# Binding a bacterial PIN domain protein, swap by swap

A methionine on one of the target's helices was the landmark of this site, offering a flexible, nonpolar side chain beside backbone groups available for hydrogen bonding. The target was a bacterial PIN domain protein, and the binder a 90-residue minibinder. Nothing here comes from a binding experiment; every structure and outcome was computed.

Target sequence: MNKNKIEYLVETDILLDHLKNHSNSLSVLEKAMSSGICFTTVINSSELIYSVNSKNEKDILLSLLNALKVLGLHSRYSLYVDEYIGKVLSVRDAIICTVAKLNKLLILTDDTKKFENSGIKVLTSKDL

Starting binder sequence: DDLFEVYERIIKILAFLIERAEKKDLEALYEMLEELKKKMLSEIEEKIKEAEKSDDDDDDDYSEYEYLDAYVSQQFIVLDREIEEKRRKN

In silico complex, binder last:
């Protein structure tokens, strides 16, 4: 398998931005899909599913999630979260960093402060 | 042997055709895209089912065919957007 493309772990904020994009311009997510390949995690998909309020929004979300590779959480990940003690503020963020590190993904988010001390490369909407 | 490479080449050709298409041809291109997407995703699904019957690789969080499925699905989202943008422009 040829994996020469940029691989993004897409944070919840970027997914929300896409779902709320009513403009004629490309969303950040769409720009990322054109330049690489986008993944997210079961944490991100769960956060979005828990937050949607209408059947129409849910149907759009589920279609999007079907196109993304939603990565599960391997039991071994808990063995790596201690790398992020003192570097991120929550276990949730430490698990996101673990997924990104072990799968060699770049984190795509506009909330760069969450991960600035993580050692994981972060790209923002301005980088696309 | 390399299904990723074949599909990537087809997707690039489709992007080229959309770029050069006239407005009158966009509906035919959209229908062709939908048919090709369906065939590609169906073939990938069969490959995923075949891999599930055999040994799997515990070191990877996703199989090569799951990666290919995501790639193809996302590329067709981009292509559909390109057709829609062209349809809206005068």
């Amino acid at each position: 398998m040829n994996k020469n493309k940029i691989e993004y772990l897409v944070e919840t904020d970027i997914l929300l931005d896409h779902l709320k994009n009513h403009s004629n311009s490309l969303s950040v997510l769409e720009k990322a899909m054109s330049s690489g390949i986008c993944f997210t995690t079961v944490i991100n998909s769960s956060e979005l599913i828990y937050s949607v309020n209408s059947k129409n929004e849910k149907d759009i979300l589920l279609s999007l999630l079907n196109a993304l590779k939603v990565l599960g959480l391997h039991s071994r990940y808990s063995l790596y979260v201690d790398e992020y003690i003192g570097k991120v503020l929550s276990v949730r963020d430490a698990i996101i960093c673990t997924v990104a590190k072990l799968n060699k993904l770049l984190i795509l988010t506009d909330d760069t402060k969450k991960f600035e001390n993580s050692g994981i490369k972060v790209l923002t909407s301005k980088d696309l | 042997d390399d299904l990723f490479e074949v599909y990537e080449r087809i997707i690039k050709i489709l992007a080229f055709l959309i770029e050069r298409a006239e407005k009158k041809d966009l509906e035919a291109l959209y229908e062709m895209l939908e048919e090709l997407k369906k065939k590609m995703l169906s073939e990938i699904e069969e490959k995923i089912k075949e891999a599930e019957k055999s040994d799997d690789d515990d070191d990877d969080d996703y199989s090569e065919y799951e990666y290919l499925d995501a790639y193809v699905s996302q590329q067709f989202i981009v292509l559909d957007r390109e057709i829609e943008e062209k349809r809206r422009k005068n």

The binder's third helix supplied most contacts, with Q74, I77 and V78 gathered around that methionine, target M33. Its first helix reached the target's N-terminus. Each candidate was compared with the parent sequence, meaning the best design so far.

## 1. Positions 64 and 77

Introducing E to P at position 64 and I to V at position 77 was predicted to lower binding sharply. In the third helix, binder E64 had rested against target M1, and binder I77 against target M33; the candidate could not be placed reliably. Proline can disrupt a helix and valine shortens a nonpolar contact, so either could have been responsible.

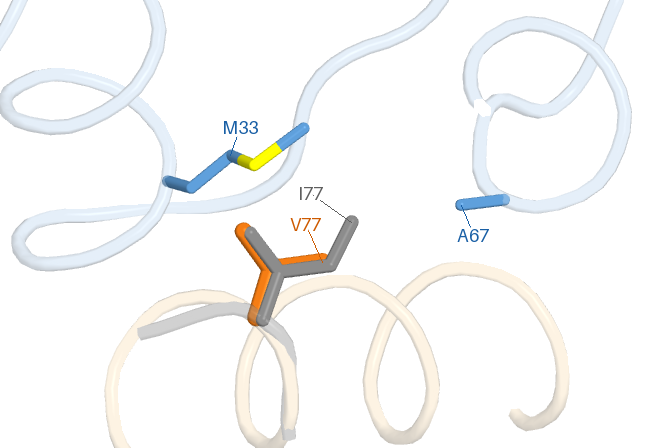
I to V at position 77, laid onto the parent's pose near target M33 and A67, with the old side chain gray, the new orange and target residues blue. In every panel, a dashed line is a polar contact in that particular model; a bond that most other predictions lack is treated as absent in the text.

## 2. Position 73

The form with S to A at position 73 performed on a par with the parent sequence in the predictions. Both side chains met target A67, suggesting that the serine hydroxyl was dispensable. Binder Y62 gained a hydrogen bond to target E7 without evident benefit, and the parent stayed.

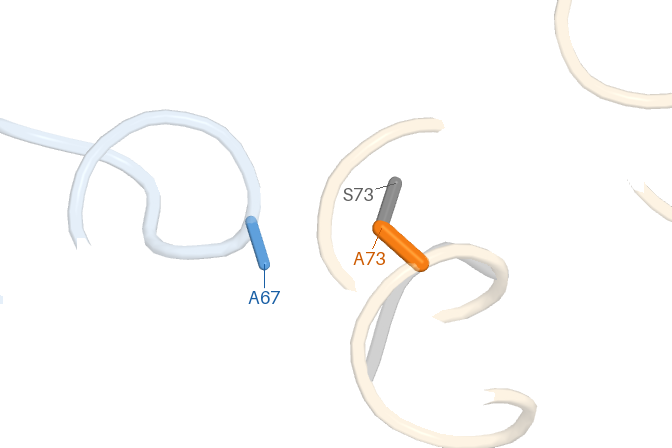
S to A at position 73, with target A67.

## 3. Position 2

Edited by D to P at position 2, the binder was expected to bind about as strongly. This loop aspartate had only grazed target N2, and proline made no lasting contact. Binder V78 also lost touch with target S34, but neither contact seemed important. The swap was not kept.

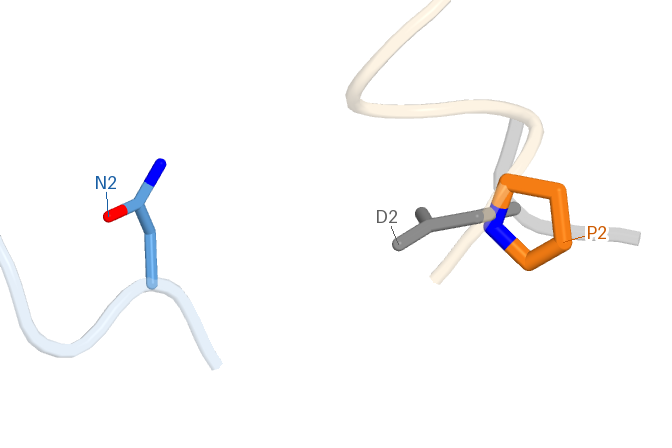
D to P at position 2, with target N2.

## 4. Position 71

The binder was altered by Y to L at position 71, and its modelled grip stayed much as it was. Leucine lay against target K5 as tyrosine had, so the aromatic ring appeared optional. Contacts lost elsewhere, including the hydrogen bond from binder Y67 to target E7, carried no clear cost. Tyrosine remained.

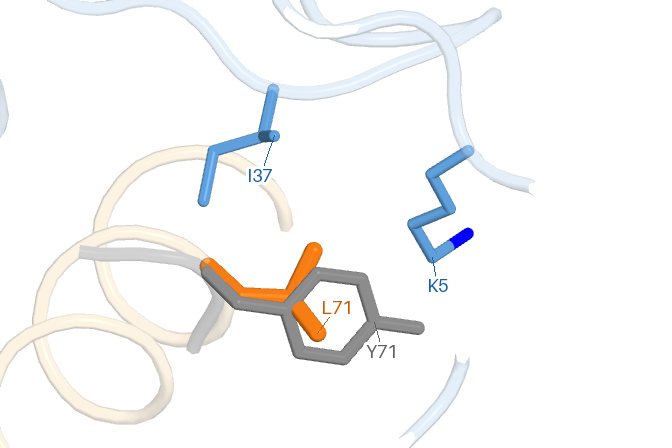
Y to L at position 71, with target K5 and I37.

## 5. Positions 73 and 77

With S to F at position 73 and I to M at position 77, predicted binding was down against the parent sequence. Both new side chains kept the old partners, and binder M77 reached target A67 as well as M33. However, binder Y62 left target K69, and binder R88 stopped leaning on target N24. The added bulk may have shifted the helix, though neither swap was isolated.

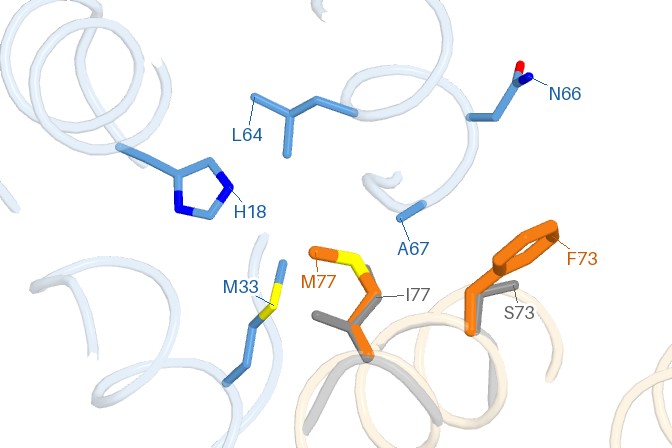
S to F at position 73 and I to M at position 77, near target M33, N66 and A67.

## 6. Position 74

The Q to L substitution at position 74 greatly reduced predicted affinity. Binder Q74 had nestled against target M33 and C38 while hydrogen bonding to the backbone of target C38 and A67. With leucine, no dependable binding arrangement emerged. Leucine cannot make those side-chain hydrogen bonds, which probably anchored the helix.

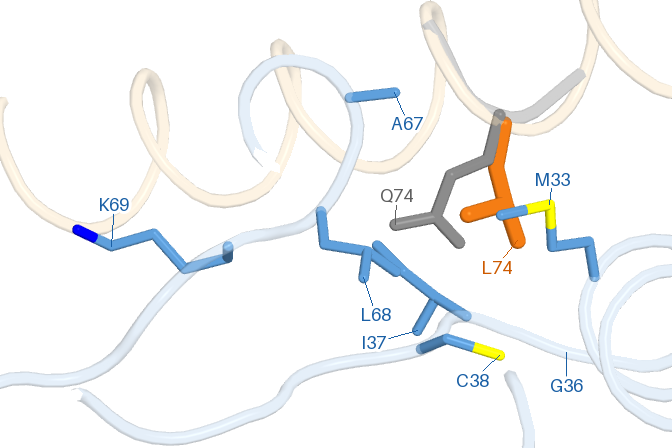
Q to L at position 74, laid onto the parent's pose near target M33, C38 and A67.

## 7. Positions 67 and 74

Introducing Y to F at position 67 and Q to D at position 74 lowered computed binding steeply. Binder Y67 had covered target M1, I37 and F39 and hydrogen bonded to target E7; the candidate's placement was uncertain. Phenylalanine lacks the hydroxyl, while aspartate is shorter than glutamine and lacks its hydrogen bond donor. Losing Q74 might have sufficed, as with leucine, so the hydroxyl's worth stayed unresolved.

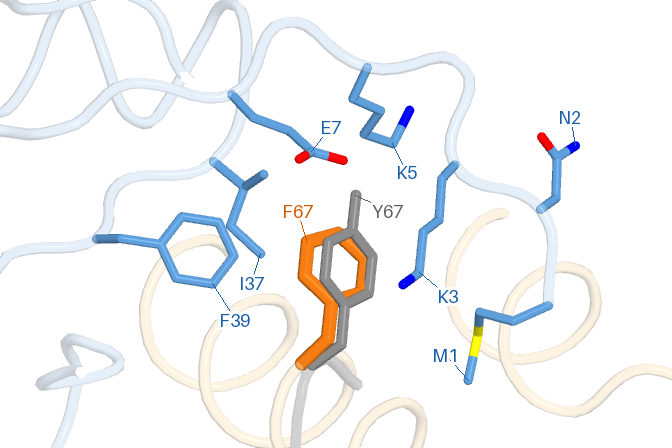
Y to F at position 67, laid onto the parent's pose near target M1, E7, I37 and F39.

## 8. Position 77

The form with I to S at position 77 was predicted to perform far worse than the parent sequence. Isoleucine had pressed against target M33, whereas the serine version found no convincing fit. A small polar residue presumably left the methionine poorly covered. Both earlier candidates that replaced this isoleucine had also lost, although each carried a second swap.

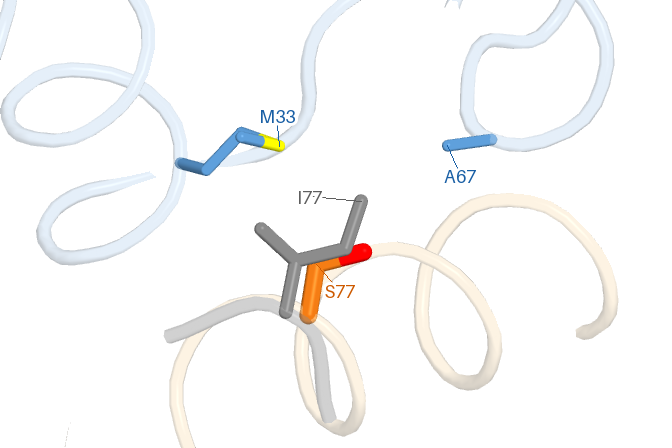
I to S at position 77, with target M33 and A67.

## 9. Position 81

Edited by R to E at position 81, the binder was expected to bind much less strongly. Arginine had formed a salt bridge with target E30, hydrogen bonded to the backbone of target N24 and S25, and lain along target L26. The glutamate version could not be positioned with confidence, plausibly because it set one negative charge against another.

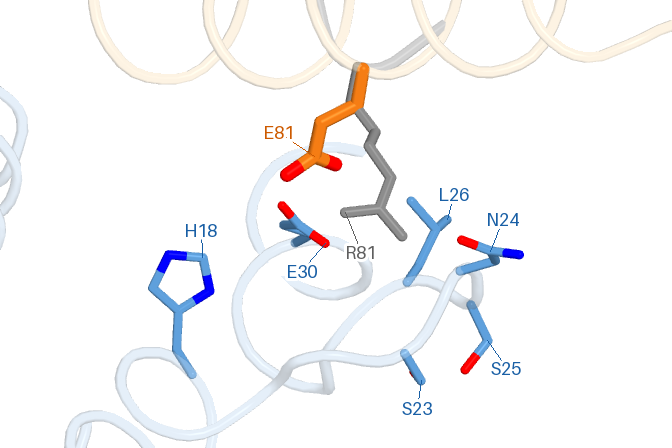
R to E at position 81, laid onto the parent's pose near target N24, S25, L26 and E30.

## 10. Positions 8 and 70

The binder was altered by E to L at position 8 and A to Y at position 70, and its modelled grip loosened greatly. Binder E8, in the first helix, had formed a salt bridge with target K5, while binder A70 had skimmed target I37, A67 and K69. No trustworthy complex resulted. The lost charge pair, a tyrosine crowding the interface, or both could explain this.

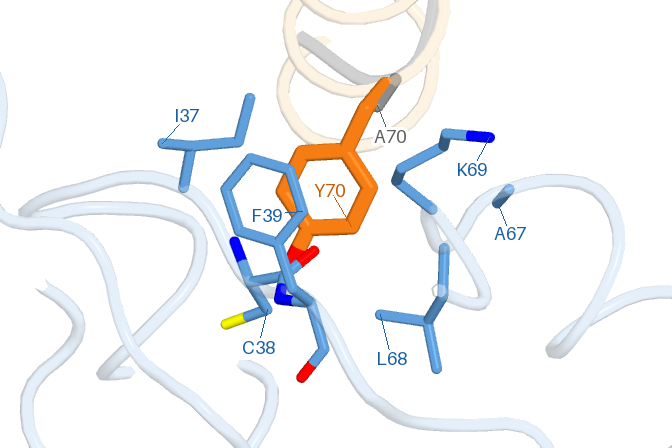
A to Y at position 70, laid onto the parent's pose near target I37, A67 and K69.

## 11. Position 85

With E to D at position 85, predicted binding was flat. Glutamate, near the end of the third helix, had brushed target N24 and L26; the shorter aspartate brushed only N24. Neither acid seemed to contribute much, and the parent stayed.

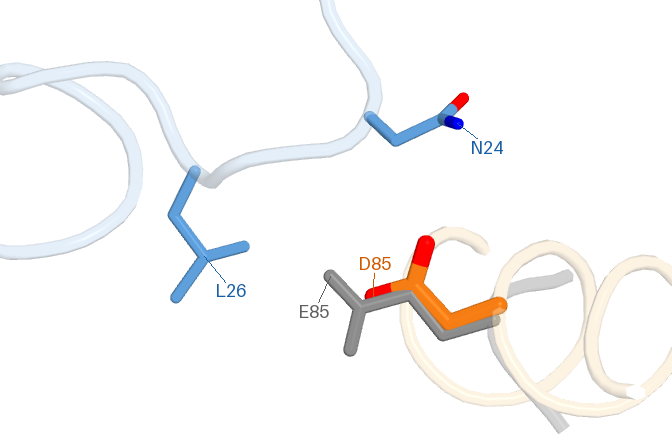
E to D at position 85, with target N24 and L26.

## 12. Positions 2 and 88

The substitutions D to S at position 2 and R to Y at position 88 markedly reduced predicted affinity. Binder R88 had leaned on target N24 and hydrogen bonded to it; the candidate had no reliable placement. Since position 2 had tolerated proline, losing the arginine was the likelier cause, though this was not tested alone.

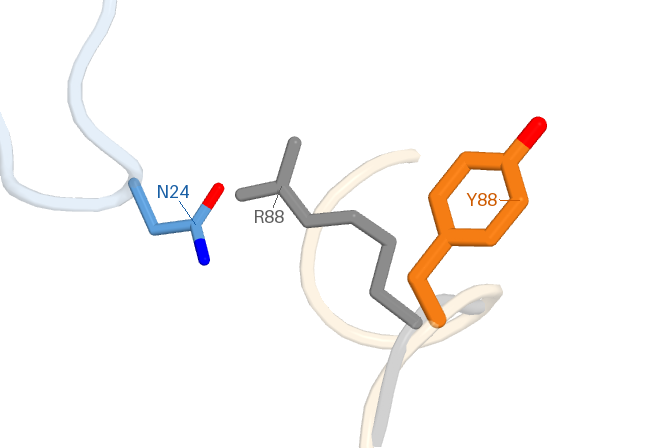
R to Y at position 88, laid onto the parent's pose near target N24.

## 13. Positions 75 and 82

Introducing Q to R at position 75 and E to K at position 82 was predicted to raise binding. Binder R75 kept glutamine's hydrogen bond to the backbone of target M33, added one to that of G36, and lay against target S34. Arginine's long reach and hydrogen bond donors suit such backbone carbonyls. Neither residue at position 82 held a lasting contact, but the charge reversal may have helped, so the credit could not be divided. This candidate became the parent sequence.

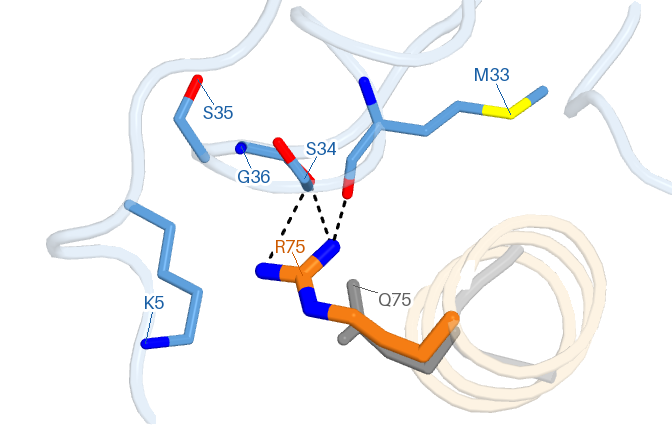
Q to R at position 75, with target M33, S34 and G36.

## 14. Position 81

The form with R to H at position 81 performed better than the new parent in the predictions. Histidine traded the salt bridge with target E30 for a hydrogen bond and lay against target S25, L26 and E30. It kept the backbone hydrogen bond to target N24 but lost those to S23 and S25. Given glutamate's earlier result, the position seemed to need a hydrogen bond donor more than a positive charge, although the contacts did not explain the gain. The swap was carried forward.

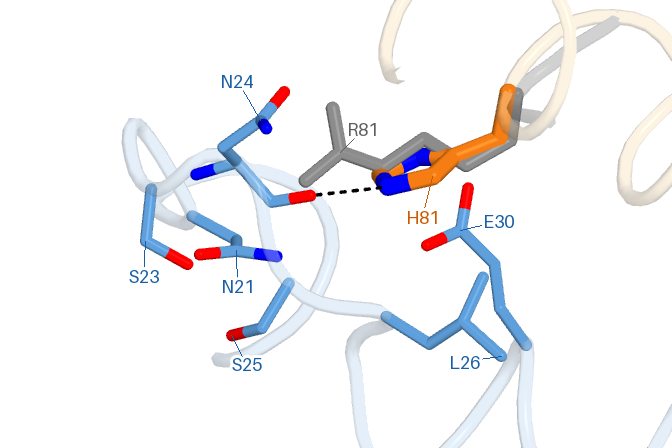
R to H at position 81, with target N24, S25, L26 and E30.

## 15. Positions 69 and 71

Edited by D to E at position 69 and Y to R at position 71, the binder was expected to bind far less strongly. Position 69 lost only a faint contact with target N66. Binder R71 touched target I37 but brought a positive charge close to target K5, and binder R75 lost its hydrogen bond to target G36. Repulsion was a plausible cause, since uncharged leucine had been tolerated here, but the swaps were not separated.

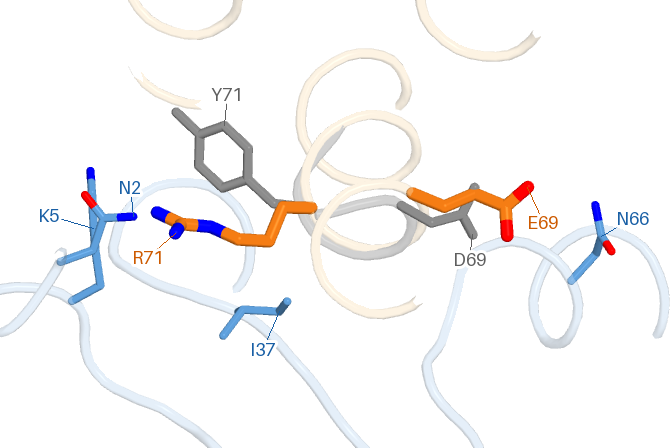
D to E at position 69 and Y to R at position 71, near target K5, I37 and N66.

## 16. Position 85

The binder was altered by E to I at position 85, and its modelled grip tightened. Glutamate had by now rested against target N24; isoleucine met both N24 and S25, while binder V78 and K82 settled against target L26. Farther away, binder D61 lost hydrogen bonds to target Y77 and N103, and binder Y62 left target K69. A nonpolar side chain apparently seated this end of the helix better than either acid. The swap was kept.

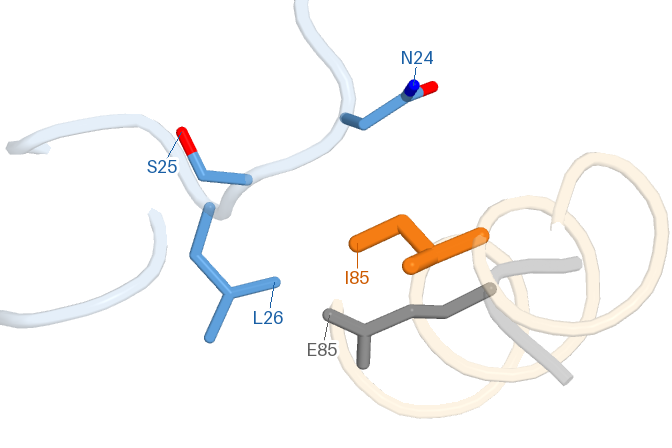
E to I at position 85, with target N24, S25 and L26.

## What the target wanted

The best design carried Q to R at position 75, R to H at position 81, E to K at position 82 and E to I at position 85. It was predicted to bind far better than the start, with a confidently modelled interface.

Final binder sequence: DDLFEVYERIIKILAFLIERAEKKDLEALYEMLEELKKKMLSEIEEKIKEAEKSDDDDDDDYSEYEYLDAYVSQRFIVLDHKIEIKRRKN

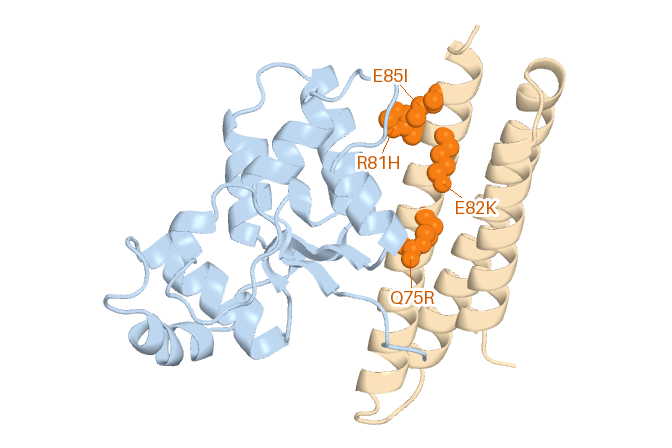
The final complex, with the target pale blue, the binder pale orange and side chains that differ from the start as orange spheres.

At the center, the predictions favored binder Q74 hydrogen bonding to the backbone of target C38 and A67, and nonpolar I77 against target M33. Binder R75, introduced together with K82, reached further backbone groups. Toward the helix's end, they favored histidine at position 81 facing target E30 and isoleucine at position 85 against target N24 and S25. Binder Y67 over target I37 and F39, E8 paired with target K5, and R88 beside target N24 persisted, though none was tested alone.

The predictions argued most clearly against leucine at position 74, serine at position 77 and an acid at position 81. Paired swaps suggested, less firmly, avoiding proline at position 64, bulk at positions 70 and 73, and positive charge at position 71.